# Shaping an antibody Fv against a barstar family protein

The target was a barstar family protein from Deinococcus, possibly a single domain of it.

Target sequence: MNLSALTETGPTCVHFASVQEVAAFLEHPCDLAVFHLRGAELGSEAQVFSRVARAMGFPAWFEHHRDALGDGLRDLAWHPAHGYLLIVWDAEEASARALEVLRHSWECSAPSWHVPSDHDEFGPLHPTPFHLVLVGQESRVFSDPAGEG

The site combined a helical face (Val19, Gln20, Ala23, Ala24, Leu26, Glu27), a patch on the strands (Val34, His36, Arg38, Trp89) and loop residues (Asp90, Gln137 to Ser139). The binder was an antibody Fv with a heavy chain (HC) and a light chain (LC).

Starting design: VH: EVQLQESGPSLVKPSQTLSLTCSVTGDSISIKLWSWIRKFPGNKLEYMGYIPIEGITKYHPSLKSRISITRDTSKNQHYLQLSSVTTEDTATYYCANFSGEYWGEGTLVTVSA VL: DIVLTQSPATLSVTPGDSVSLSCRASQSVSKNLHWYQQKSHESPRLLIKYASTLESGIPSRFSGSGSGTDFTLSINSVETEDFGMYFCQQDNNFPYTFGGGTKLEIK

The predicted pose of the binder on its target:
Amino acid sequence: MNLSALTETGPTCVHFASVQEVAAFLEHPCDLAVFHLRGAELGSEAQVFSRVARAMGFPAWFEHHRDALGDGLRDLAWHPAHGYLLIVWDAEEASARALEVLRHSWECSAPSWHVPSDHDEFGPLHPTPFHLVLVGQESRVFSDPAGEG
Amino acid sequence: EVQLQESGPSLVKPSQTLSLTCSVTGDSISIKLWSWIRKFPGNKLEYMGYIPIEGITKYHPSLKSRISITRDTSKNQHYLQLSSVTTEDTATYYCANFSGEYWGEGTLVTVSA
Amino acid sequence: DIVLTQSPATLSVTPGDSVSLSCRASQSVSKNLHWYQQKSHESPRLLIKYASTLESGIPSRFSGSGSGTDFTLSINSVETEDFGMYFCQQDNNFPYTFGGGTKLEIK
């Protein structure tokens, strides 16, 4: 897996990586806002809402449901950046349901960042990378049994 | 340029806790992963563990009950604590980044009565 | 734990010789095998990462090969500055482990 693609817009596919691959990528920082989640704290849909909101600094008015999560991920006005990277560490510790909720919400949101619309009153003015990486434990590349990645 | 420096006592008595500090300059510790490694007399290297950005700090199974690796991002430092030391813990202790590109100078810690 | 066995334990050579150092893993580590040099009173220095990738700043006379369980570090035309200890290290499975080392010394 070549993680250098995380600094560019591209396909809305979840990245799967080992600790080594992500650590090497982070040794050479770039202009991405990087957010971190712990797989062990993603045991339920409710935890996805609370943990993403904490990690990405969602405003206090954020409602904990899927539509609001999607809206927040398409907005991020409270954290302007040249691109966004969301990393889930120890992904095997997360429940499959929680990962499905997170992946789906990101998949529905990332296209508007990568290919902005001229007709959209909100969203980025320029193509902006927004990627999701699921990191395996103990030097493994995480394999998501629910999807092809 | 990234530089790492270990500091702490060079002599520790048996049963005490060994405490070492790794000070990092030229980089922020909050966005990277950091490791502790030790070298025993006789050139045997042991990877003690690492602290991730998020997730579970990983420790060598033989040390799991006695080791703690922590950090203070405001001081740009990370720490090693090894409790209940014996003479078998005498070694040179190094901090390094996770990928092994940068190492501290190492600090010899002797455990002796 | 994955055991890395390095051979020979000591290799005595004359500057200008070409040499190969062996590292064998007790189970597959894929390409997650790295080589370090350590001279007396110095910290380890990363030479080769992922079996064959030369670290920035390392002379091209160093090269690495192998995959799975058998790995080789090669030094083409040894220079006087190359004498010291050489360690392999795997990070495929935690705990990560080092080999016992090969001492490269002047004959």
């Amino acid at each position: 897996m070549n993680l250098s693609a995380l600094t560019e817009t591209g396909p809305t596919c979840v990245h799967f990586a080992s600790v080594q691959e992500v650590a090497a990528f982070l040794e050479h920082p770039c202009d991405l806002a990087v957010f971190h989640l712990r797989g062990a704290e993603l045991g339920s849909e409710a935890q996805v809402f609370s943990r993403v909101a904490r990690a990405m600094g969602f405003p206090a008015w954020f409602e904990h449901h899927r539509d609001a999560l999607g809206d927040g991920l398409r907005d991020l006005a409270w954290h302007p950046a040249h691109g966004y990277l969301l990393i889930v560490w120890d992904a095997e510790e997360a429940s499959a349901r929680a990962l499905e909720v997170l992946r789906h919400s990101w998949e529905c949101s990332a296209p508007s960042w990568h290919v902005p619309s001229d007709h959209d009153e909100f969203g980025p003015l320029h193509p902006t990378p927004f990627h999701l990486v699921l990191v395996g434990q103990e030097s493994r590349v995480f394999s998501d049994p629910a999807g092809e990645g | 340029e990234v530089q790492l420096q270990e500091s702490g006592p060079s002599l520790v008595k048996p049963s005490q806790t060994l405490s070492l500090t790794c000070s990092v300059t030229g980089d922020s510790i909050s966005i990277k992963l950091w490791s502790w490694i030790r070298k025993f007399p006789g050139n045997k290297l042991e990877y003690m563990g690492y602290i991730p950005i998020e997730g579970i700090t990983k420790y060598h199974p033989s040390l799991k009950s006695r080791i703690s690796i922590t950090r203070d991002t405001s001081k740009n430092q990370h720490y090693l604590q090894l409790s209940s030391v014996t003479t078998e813990d005498t070694a040179t202790y190094y901090c390094a980044n996770f990928s092994g590109e940068y190492w501290g100078e190492g600090t010899l810690v002797t455990v002796s009565a | 734990d994955i055991v890395l066995t390095q051979s020979p334990a000591t290799l005595s050579v004359t500057p200008g010789d070409s040499v190969s150092l062996s590292c064998r893993a007790s189970q597959s580590v894929s390409k997650n095998l790295h080589w370090y040099q350590q001279k007396s009173h110095e910290s380890p220095r990363l030479l080769i990462k992922y079996a064959s990738t030369l670290e920035s700043g390392i002379p091209s006379r160093f090269s690495g090969s192998g995959s799975g369980t058998d790995f080789t570090l090669s030094i083409n035309s040894v220079e006087t500055e190359d004498f010291g200890m050489y360690f392999c290290q795997q990070d495929n499975n935690f705990p990560y482990t080092f080999g016992g080392g090969t001492k490269l010394e002047i004959k």

Numbering runs sequentially along each chain, and residues without an HC or LC label belong to the target. All structures and binding outcomes here were computed, and none was measured. Each candidate was built on the incumbent, the best design up to that point, and compared with it.

## HC Ile31Asn, Ser99Leu and Glu101Thr

In the starting design, HC Ile31 grazed Leu26, HC Ser99 barely reached Ala23, Ala24 and Glu27, and HC Glu101 lay near the like-charged Glu27. The three changes were predicted to leave the Fv a better binder, and all were carried forward.

HC Asn31 hydrogen-bonded to His36, HC Leu99 packed against the three helix residues, and HC Thr101 made no steady contact. Alanines leave room for a larger nonpolar neighbour, and removing an acid probably eased repulsion, but the contributions could not be separated.

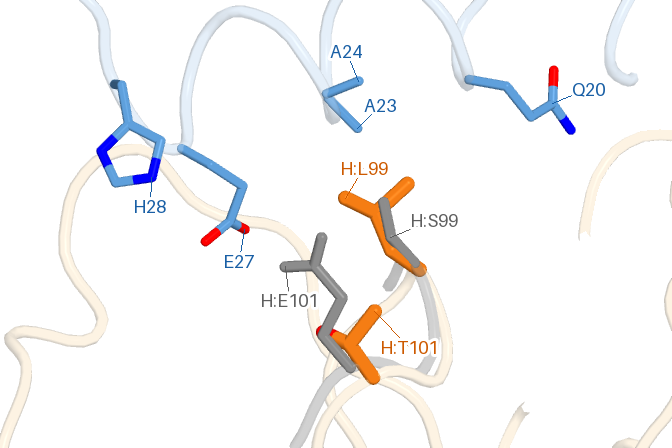
HC Ser99Leu and Glu101Thr near Ala23, Ala24 and Glu27, with old side chains gray, new ones orange and target residues blue. Throughout, dashed lines are the polar contacts of just the one model drawn; some don't hold up in repeat predictions, and the text doesn't count them.

## HC Leu99Arg with LC Tyr50Gln, Asn92Glu and Phe94Asn

HC Leu99 lay across the helix and LC Phe94 against Glu138, while LC Tyr50 brushed Gln20 and LC Asn92 brushed Glu138 and Ser139. Predicted binding deteriorated, and the incumbent stayed.

HC Arg99 packed only on Ala24 and formed no salt bridge with Glu27. LC Gln50 lost contact, and LC Glu92 and Asn94 only skimmed the loop. Trading nonpolar packing for unpartnered polar groups was the likely cost.

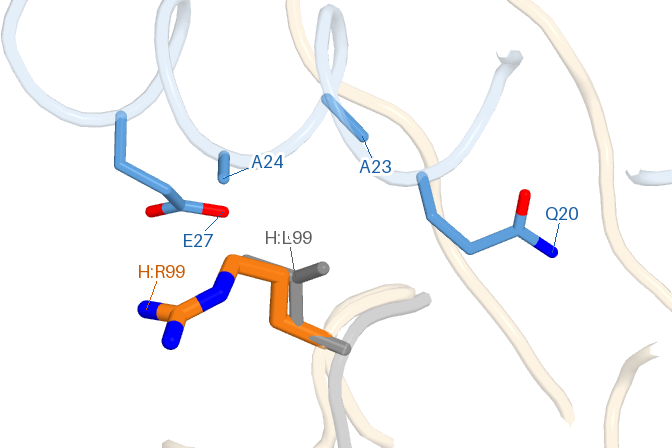
HC Leu99Arg beside Gln20, Ala23, Ala24 and Glu27.

## HC Ile53Pro

HC Ile53, in the second heavy-chain binding loop, packed on His36 and Trp89. The proline candidate was predicted to bind more strongly and became the incumbent.

HC Pro53 kept both contacts. Around it, HC Leu33 and Pro52 gained packing on Trp89 while HC Glu54 lost it, and HC Ile56 gained a backbone hydrogen bond with Asp90. Proline restricts the backbone and sits well against aromatic rings, so it may have settled the loop onto this patch.

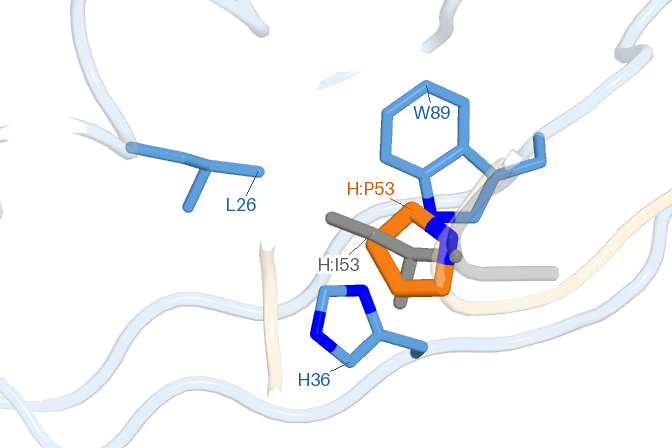
HC Ile53Pro with Leu26, His36 and Trp89.

## HC Asn31Ile and Glu54Asp with LC Asn93Ser

HC Asn31 hydrogen-bonded to His36, HC Glu54 packed on His36 and formed a salt bridge with Arg38, and LC Asn93 lightly touched Glu138 and Arg140. What followed from these changes was a predicted impairment, so they were dropped.

HC Asp54 preserved the salt bridge, and LC Ser93 remained peripheral. HC Ile31, whose side chain cannot hydrogen-bond, left His36 and only grazed Leu26, making it the likeliest culprit.

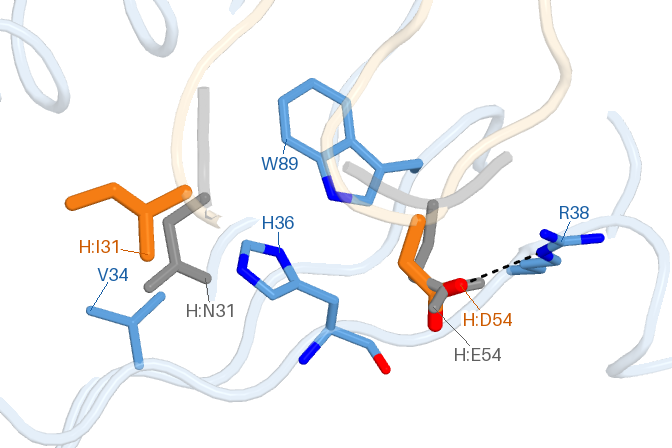
HC Glu54Asp and Asn31Ile near Val34, His36, Arg38 and Trp89.

## HC Asn97Ile

HC Asn97 hydrogen-bonded to Glu27 in the incumbent's model. The isoleucine candidate was predicted to perform about on par and was not adopted.

HC Ile97 packed on Glu27 instead, while HC Lys32 lost its salt bridge to that residue. Either the new packing compensated, or these polar bonds were worth little.

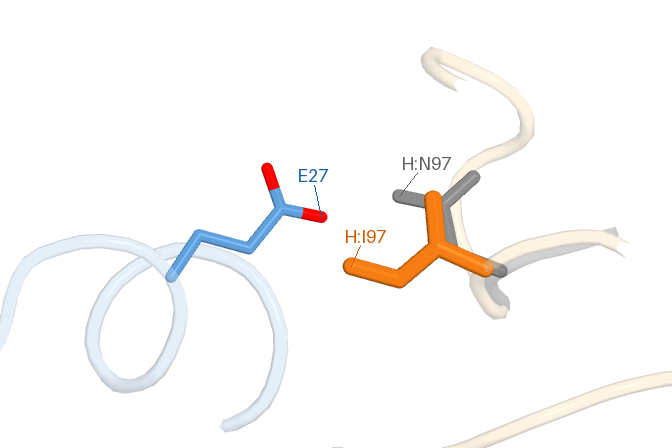
HC Asn97Ile next to Glu27.

## HC Lys32His

HC Lys32 packed on Glu27 and paired with its charge. Histidine was predicted to make the Fv a poorer binder, so lysine stayed.

HC His32 still packed there and hydrogen-bonded to the Leu26 backbone, but the salt bridge disappeared, as did a backbone bond between LC Asp91 and Ser139. A shorter, mostly neutral side chain plausibly suited this acidic spot less. The bridge alone was an incomplete explanation, since the previous candidate had lost it harmlessly.

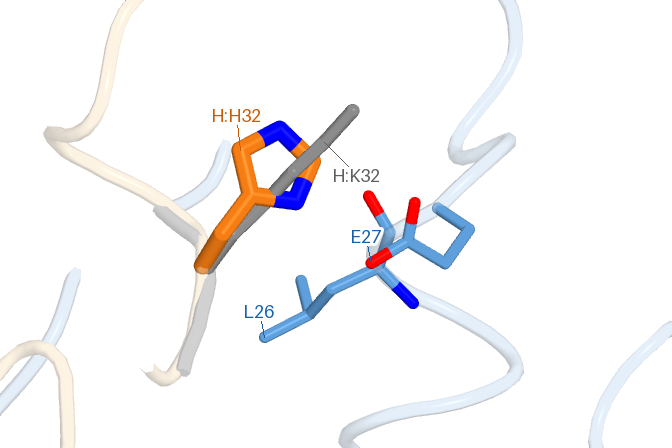
HC Lys32His beside Leu26 and Glu27.

## HC Ser30Thr and Gly100Thr with LC Asn92Asp

Neither HC Ser30 nor HC Gly100 had a steady contact, and LC Asn92 only skirted Glu138 and Ser139. Predicted binding held roughly steady, and the incumbent remained.

None of the new residues engaged the target consistently, which probably explained the tolerance.

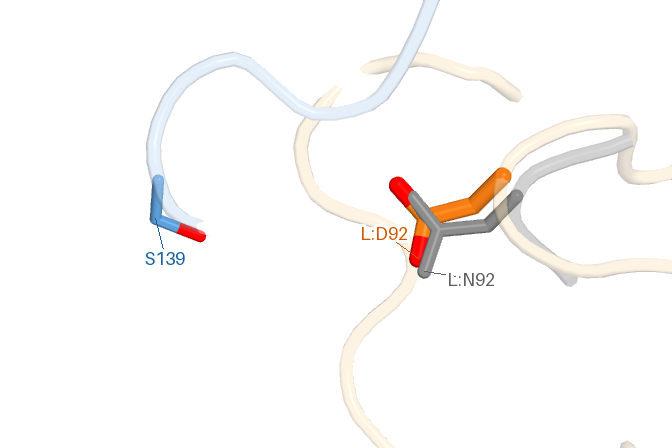
LC Asn92Asp near Ser139.

## HC Leu33Pro with LC Tyr50Phe and Asp91Ala

HC Leu33 spanned Ala23 and Trp89, and LC Tyr50 brushed Gln20. LC Asp91 hydrogen-bonded to Gln20 and made backbone bonds with both Gln20 and Ser139. This candidate was predicted to bind far less strongly and was discarded.

HC Pro33 no longer reached Trp89. LC Ala91 kept only packing on Gln20, which also lost its bond to LC Tyr96. New packing by LC Phe50 on Gln20 and Ala24, and a bond from LC His34 to Gln20, apparently could not make up for these losses.

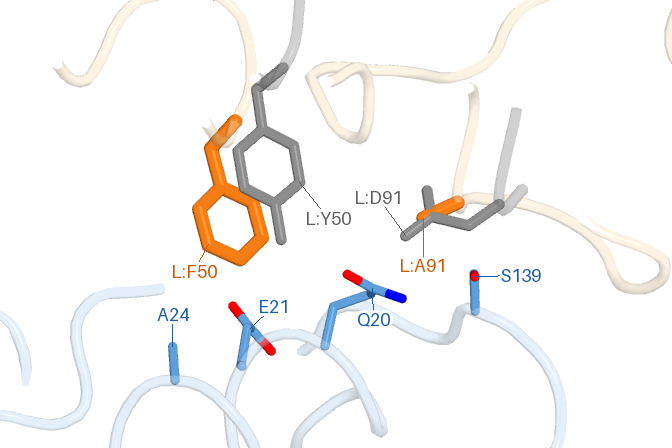
LC Asp91Ala and Tyr50Phe around Gln20, Glu21, Ala24 and Ser139.

## HC Asn31Thr, Glu54Ser and Asn97Asp with LC Tyr50Trp

The original HC Asn31, Glu54 and Asn97 bonded to His36, Arg38 and Glu27 respectively, while LC Tyr50 lay at the edge of Gln20. The changes brought a large predicted impairment and were not kept.

HC Thr31 lost His36, HC Ser54 replaced the Arg38 salt bridge with a backbone hydrogen bond, and HC Asp97 put a negative charge beside Glu27. Together these probably outweighed the packing of LC Trp50 on Ala24.

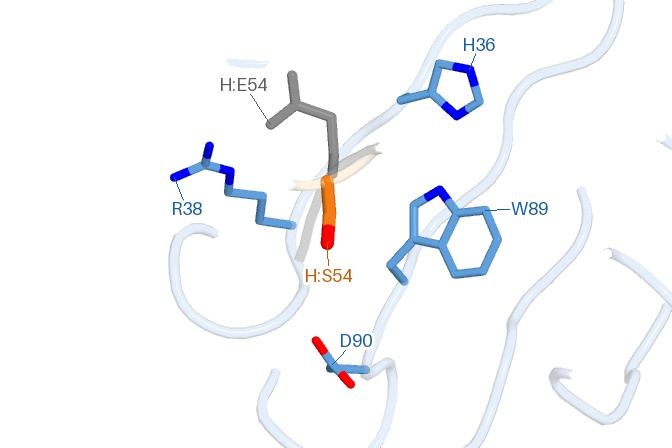
HC Glu54Ser among His36, Arg38, Trp89 and Asp90.

## HC Asn31Ile, Pro53Tyr and Leu99Ser

HC Asn31 engaged His36, HC Pro53 rested on His36 and Trp89, and HC Leu99 covered Ala23, Ala24 and Glu27. The candidate was predicted to perform far worse, leaving the incumbent in place.

HC Ile31 had no steady contact, HC Tyr53 packed only on His36, and HC Ser99 exchanged its helix packing for a hydrogen bond to Glu27. The salt bridges to Glu27 and Arg38 also vanished. Loosening both helix and strand contacts probably explained the size of the drop.

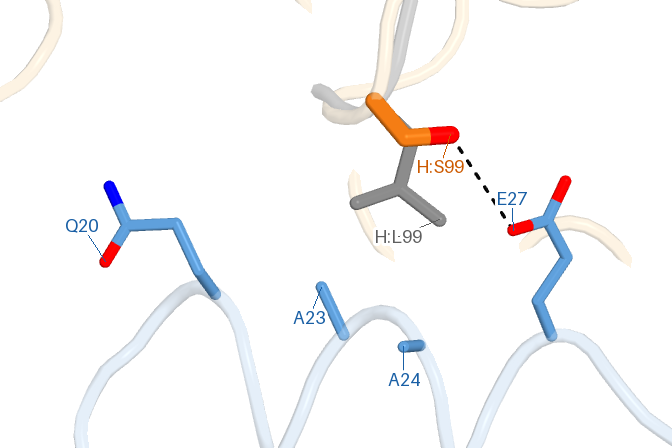
HC Leu99Ser facing Gln20, Ala23, Ala24 and Glu27.

## HC Asn31Asp, Leu33Gly, Lys58His and Phe98Asn

HC Phe98 packed on Val19, Gln20 and Ala23, and HC Leu33 on Ala23 and Trp89. HC Asn31 bonded to His36, while HC Lys58 grazed Gln137. These changes were predicted to leave a far poorer binder and were rejected.

The complex could not be modelled with confidence, so no new contacts could be assigned. Removing two large nonpolar side chains around Ala23 may have hollowed out the interface.

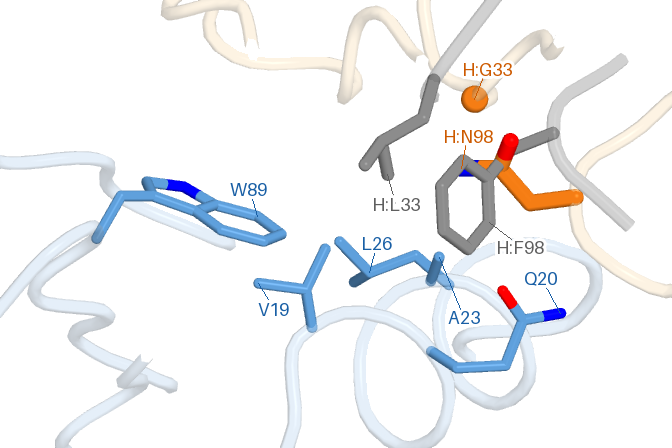
HC Phe98Asn and Leu33Gly with Val19, Gln20, Ala23, Leu26 and Trp89.

## HC Asn31Ile, Gly55Tyr and Tyr102Phe with LC Asn92Asp

HC Asn31 bonded to His36, and HC Gly55 sat lightly by Arg38, Trp89 and Asp90. HC Tyr102 brushed Glu27, and LC Asn92 brushed Glu138 and Ser139. Predicted binding deteriorated sharply, and the incumbent stood.

HC Ile31 shifted to Pro29, HC Phe102 lost contact, and LC Asp92 stayed marginal. HC Tyr55 barely reached Arg38, while its neighbours lost packing on Trp89 and bonds to Arg38 and Asp90. Replacing the flexible glycine may have distorted that loop, compounding the loss at His36.

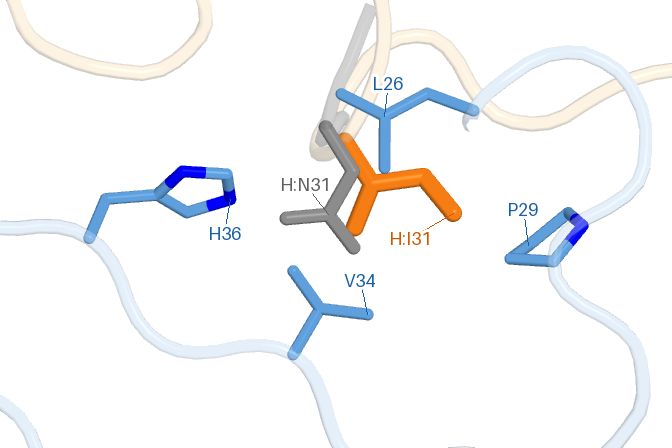
HC Asn31Ile amid Leu26, Pro29, Val34 and His36.

## HC Ser30Thr and Pro52Leu with LC Phe94Ile and Tyr96Phe

HC Ser30 had no steady contact, HC Pro52 packed on Trp89, LC Phe94 now only grazed Glu138, and LC Tyr96 hydrogen-bonded to Gln20. The candidate was predicted to bind more strongly, and all four changes entered the incumbent.

LC Ile94 packed on Glu138 and made a backbone hydrogen bond with it. HC Leu52 stayed on Trp89, HC Ile56 gained packing on Arg38 and Trp89, and HC Asn31 reached Val34. HC Thr30 and LC Phe96 made no steady contact. A closer overall fit seemed to outweigh the loss of three polar links: LC Tyr96 to Gln20, HC Glu54 to Arg38 and HC Ile56 to Asp90.

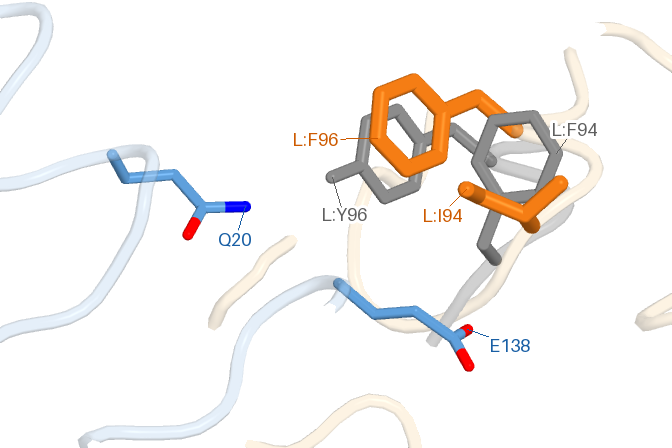
LC Phe94Ile and Tyr96Phe near Gln20 and Glu138.

## HC Asn31Arg with LC Asp91Thr, Asn93Thr and Ile94Phe

HC Asn31 engaged Val34 and His36, LC Asp91 held Gln20, LC Asn93 brushed Glu138, and LC Ile94 packed and bonded there. A large predicted impairment followed, and the changes were discarded.

HC Arg31 only skimmed Leu26, Cys30, Leu32 and Val34. LC Thr91 retained just the backbone bond with Gln20, while LC Thr93 and Phe94 lost contact. Weakening three separate attachment points was the probable cause.

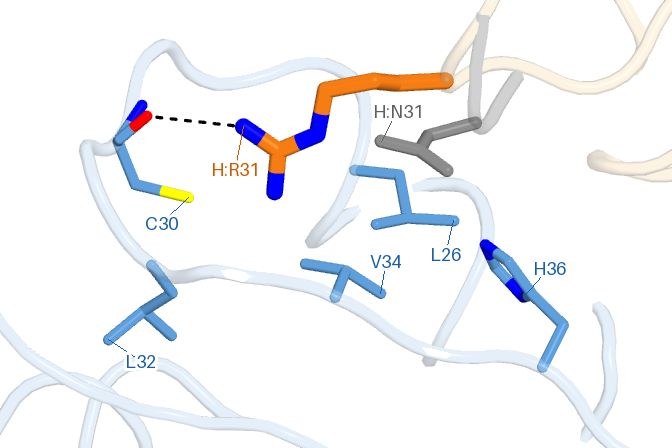
HC Asn31Arg near Leu26, Cys30, Leu32, Val34 and His36.

## The final design

The best design carried HC Ser30Thr, Ile31Asn, Pro52Leu, Ile53Pro, Ser99Leu and Glu101Thr, with LC Phe94Ile and Tyr96Phe. It was predicted to bind far better than the starting design, with a confidently modelled interface.

Final sequence: VH: EVQLQESGPSLVKPSQTLSLTCSVTGDSITNKLWSWIRKFPGNKLEYMGYILPEGITKYHPSLKSRISITRDTSKNQHYLQLSSVTTEDTATYYCANFLGTYWGEGTLVTVSA VL: DIVLTQSPATLSVTPGDSVSLSCRASQSVSKNLHWYQQKSHESPRLLIKYASTLESGIPSRFSGSGSGTDFTLSINSVETEDFGMYFCQQDNNIPFTFGGGTKLEIK

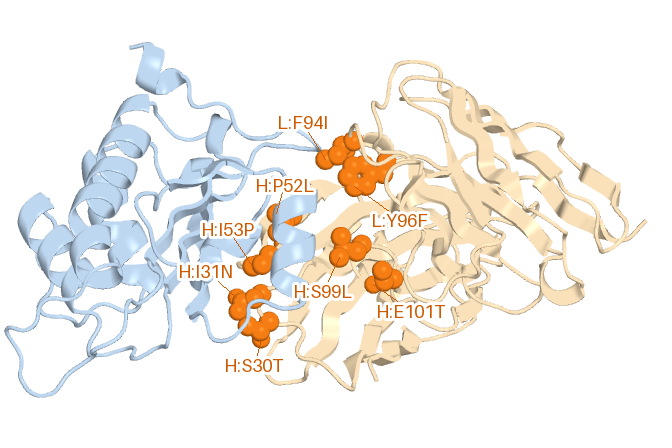
The whole final complex, with the target pale blue, the binder pale orange and side chains that differ from the start shown as orange spheres.

## What this target wants from a binder

The predictions favored nonpolar cover for the helix and Trp89. HC Phe98 and Leu99 covered the helix, HC Leu33 linked Ala23 to Trp89, and HC Leu52, Pro53 and Ile56 gathered around that tryptophan. Proline at HC 53 was the only improvement isolated by a single change.

They also favored well-placed polar side chains: asparagine at HC 31 for His36, aspartate at LC 91 for Gln20, and lysine over histidine at HC 32 beside Glu27. Every candidate that replaced HC Asn31 or LC Asp91 fared worse, although always with other changes present. Isoleucine at LC 94 appeared to suit Glu138. The final model also showed HC Lys58 paired with Asp90 and LC Asn92 bonded to Ser139, while the Arg38 salt bridge and the LC Tyr96 hydroxyl seemed dispensable.

With the caution that grouped changes require, the predictions argued against adding acids near Glu27, putting small or polar residues at HC 33, 98 or 99, and placing bulky aromatics at HC 53 or 55.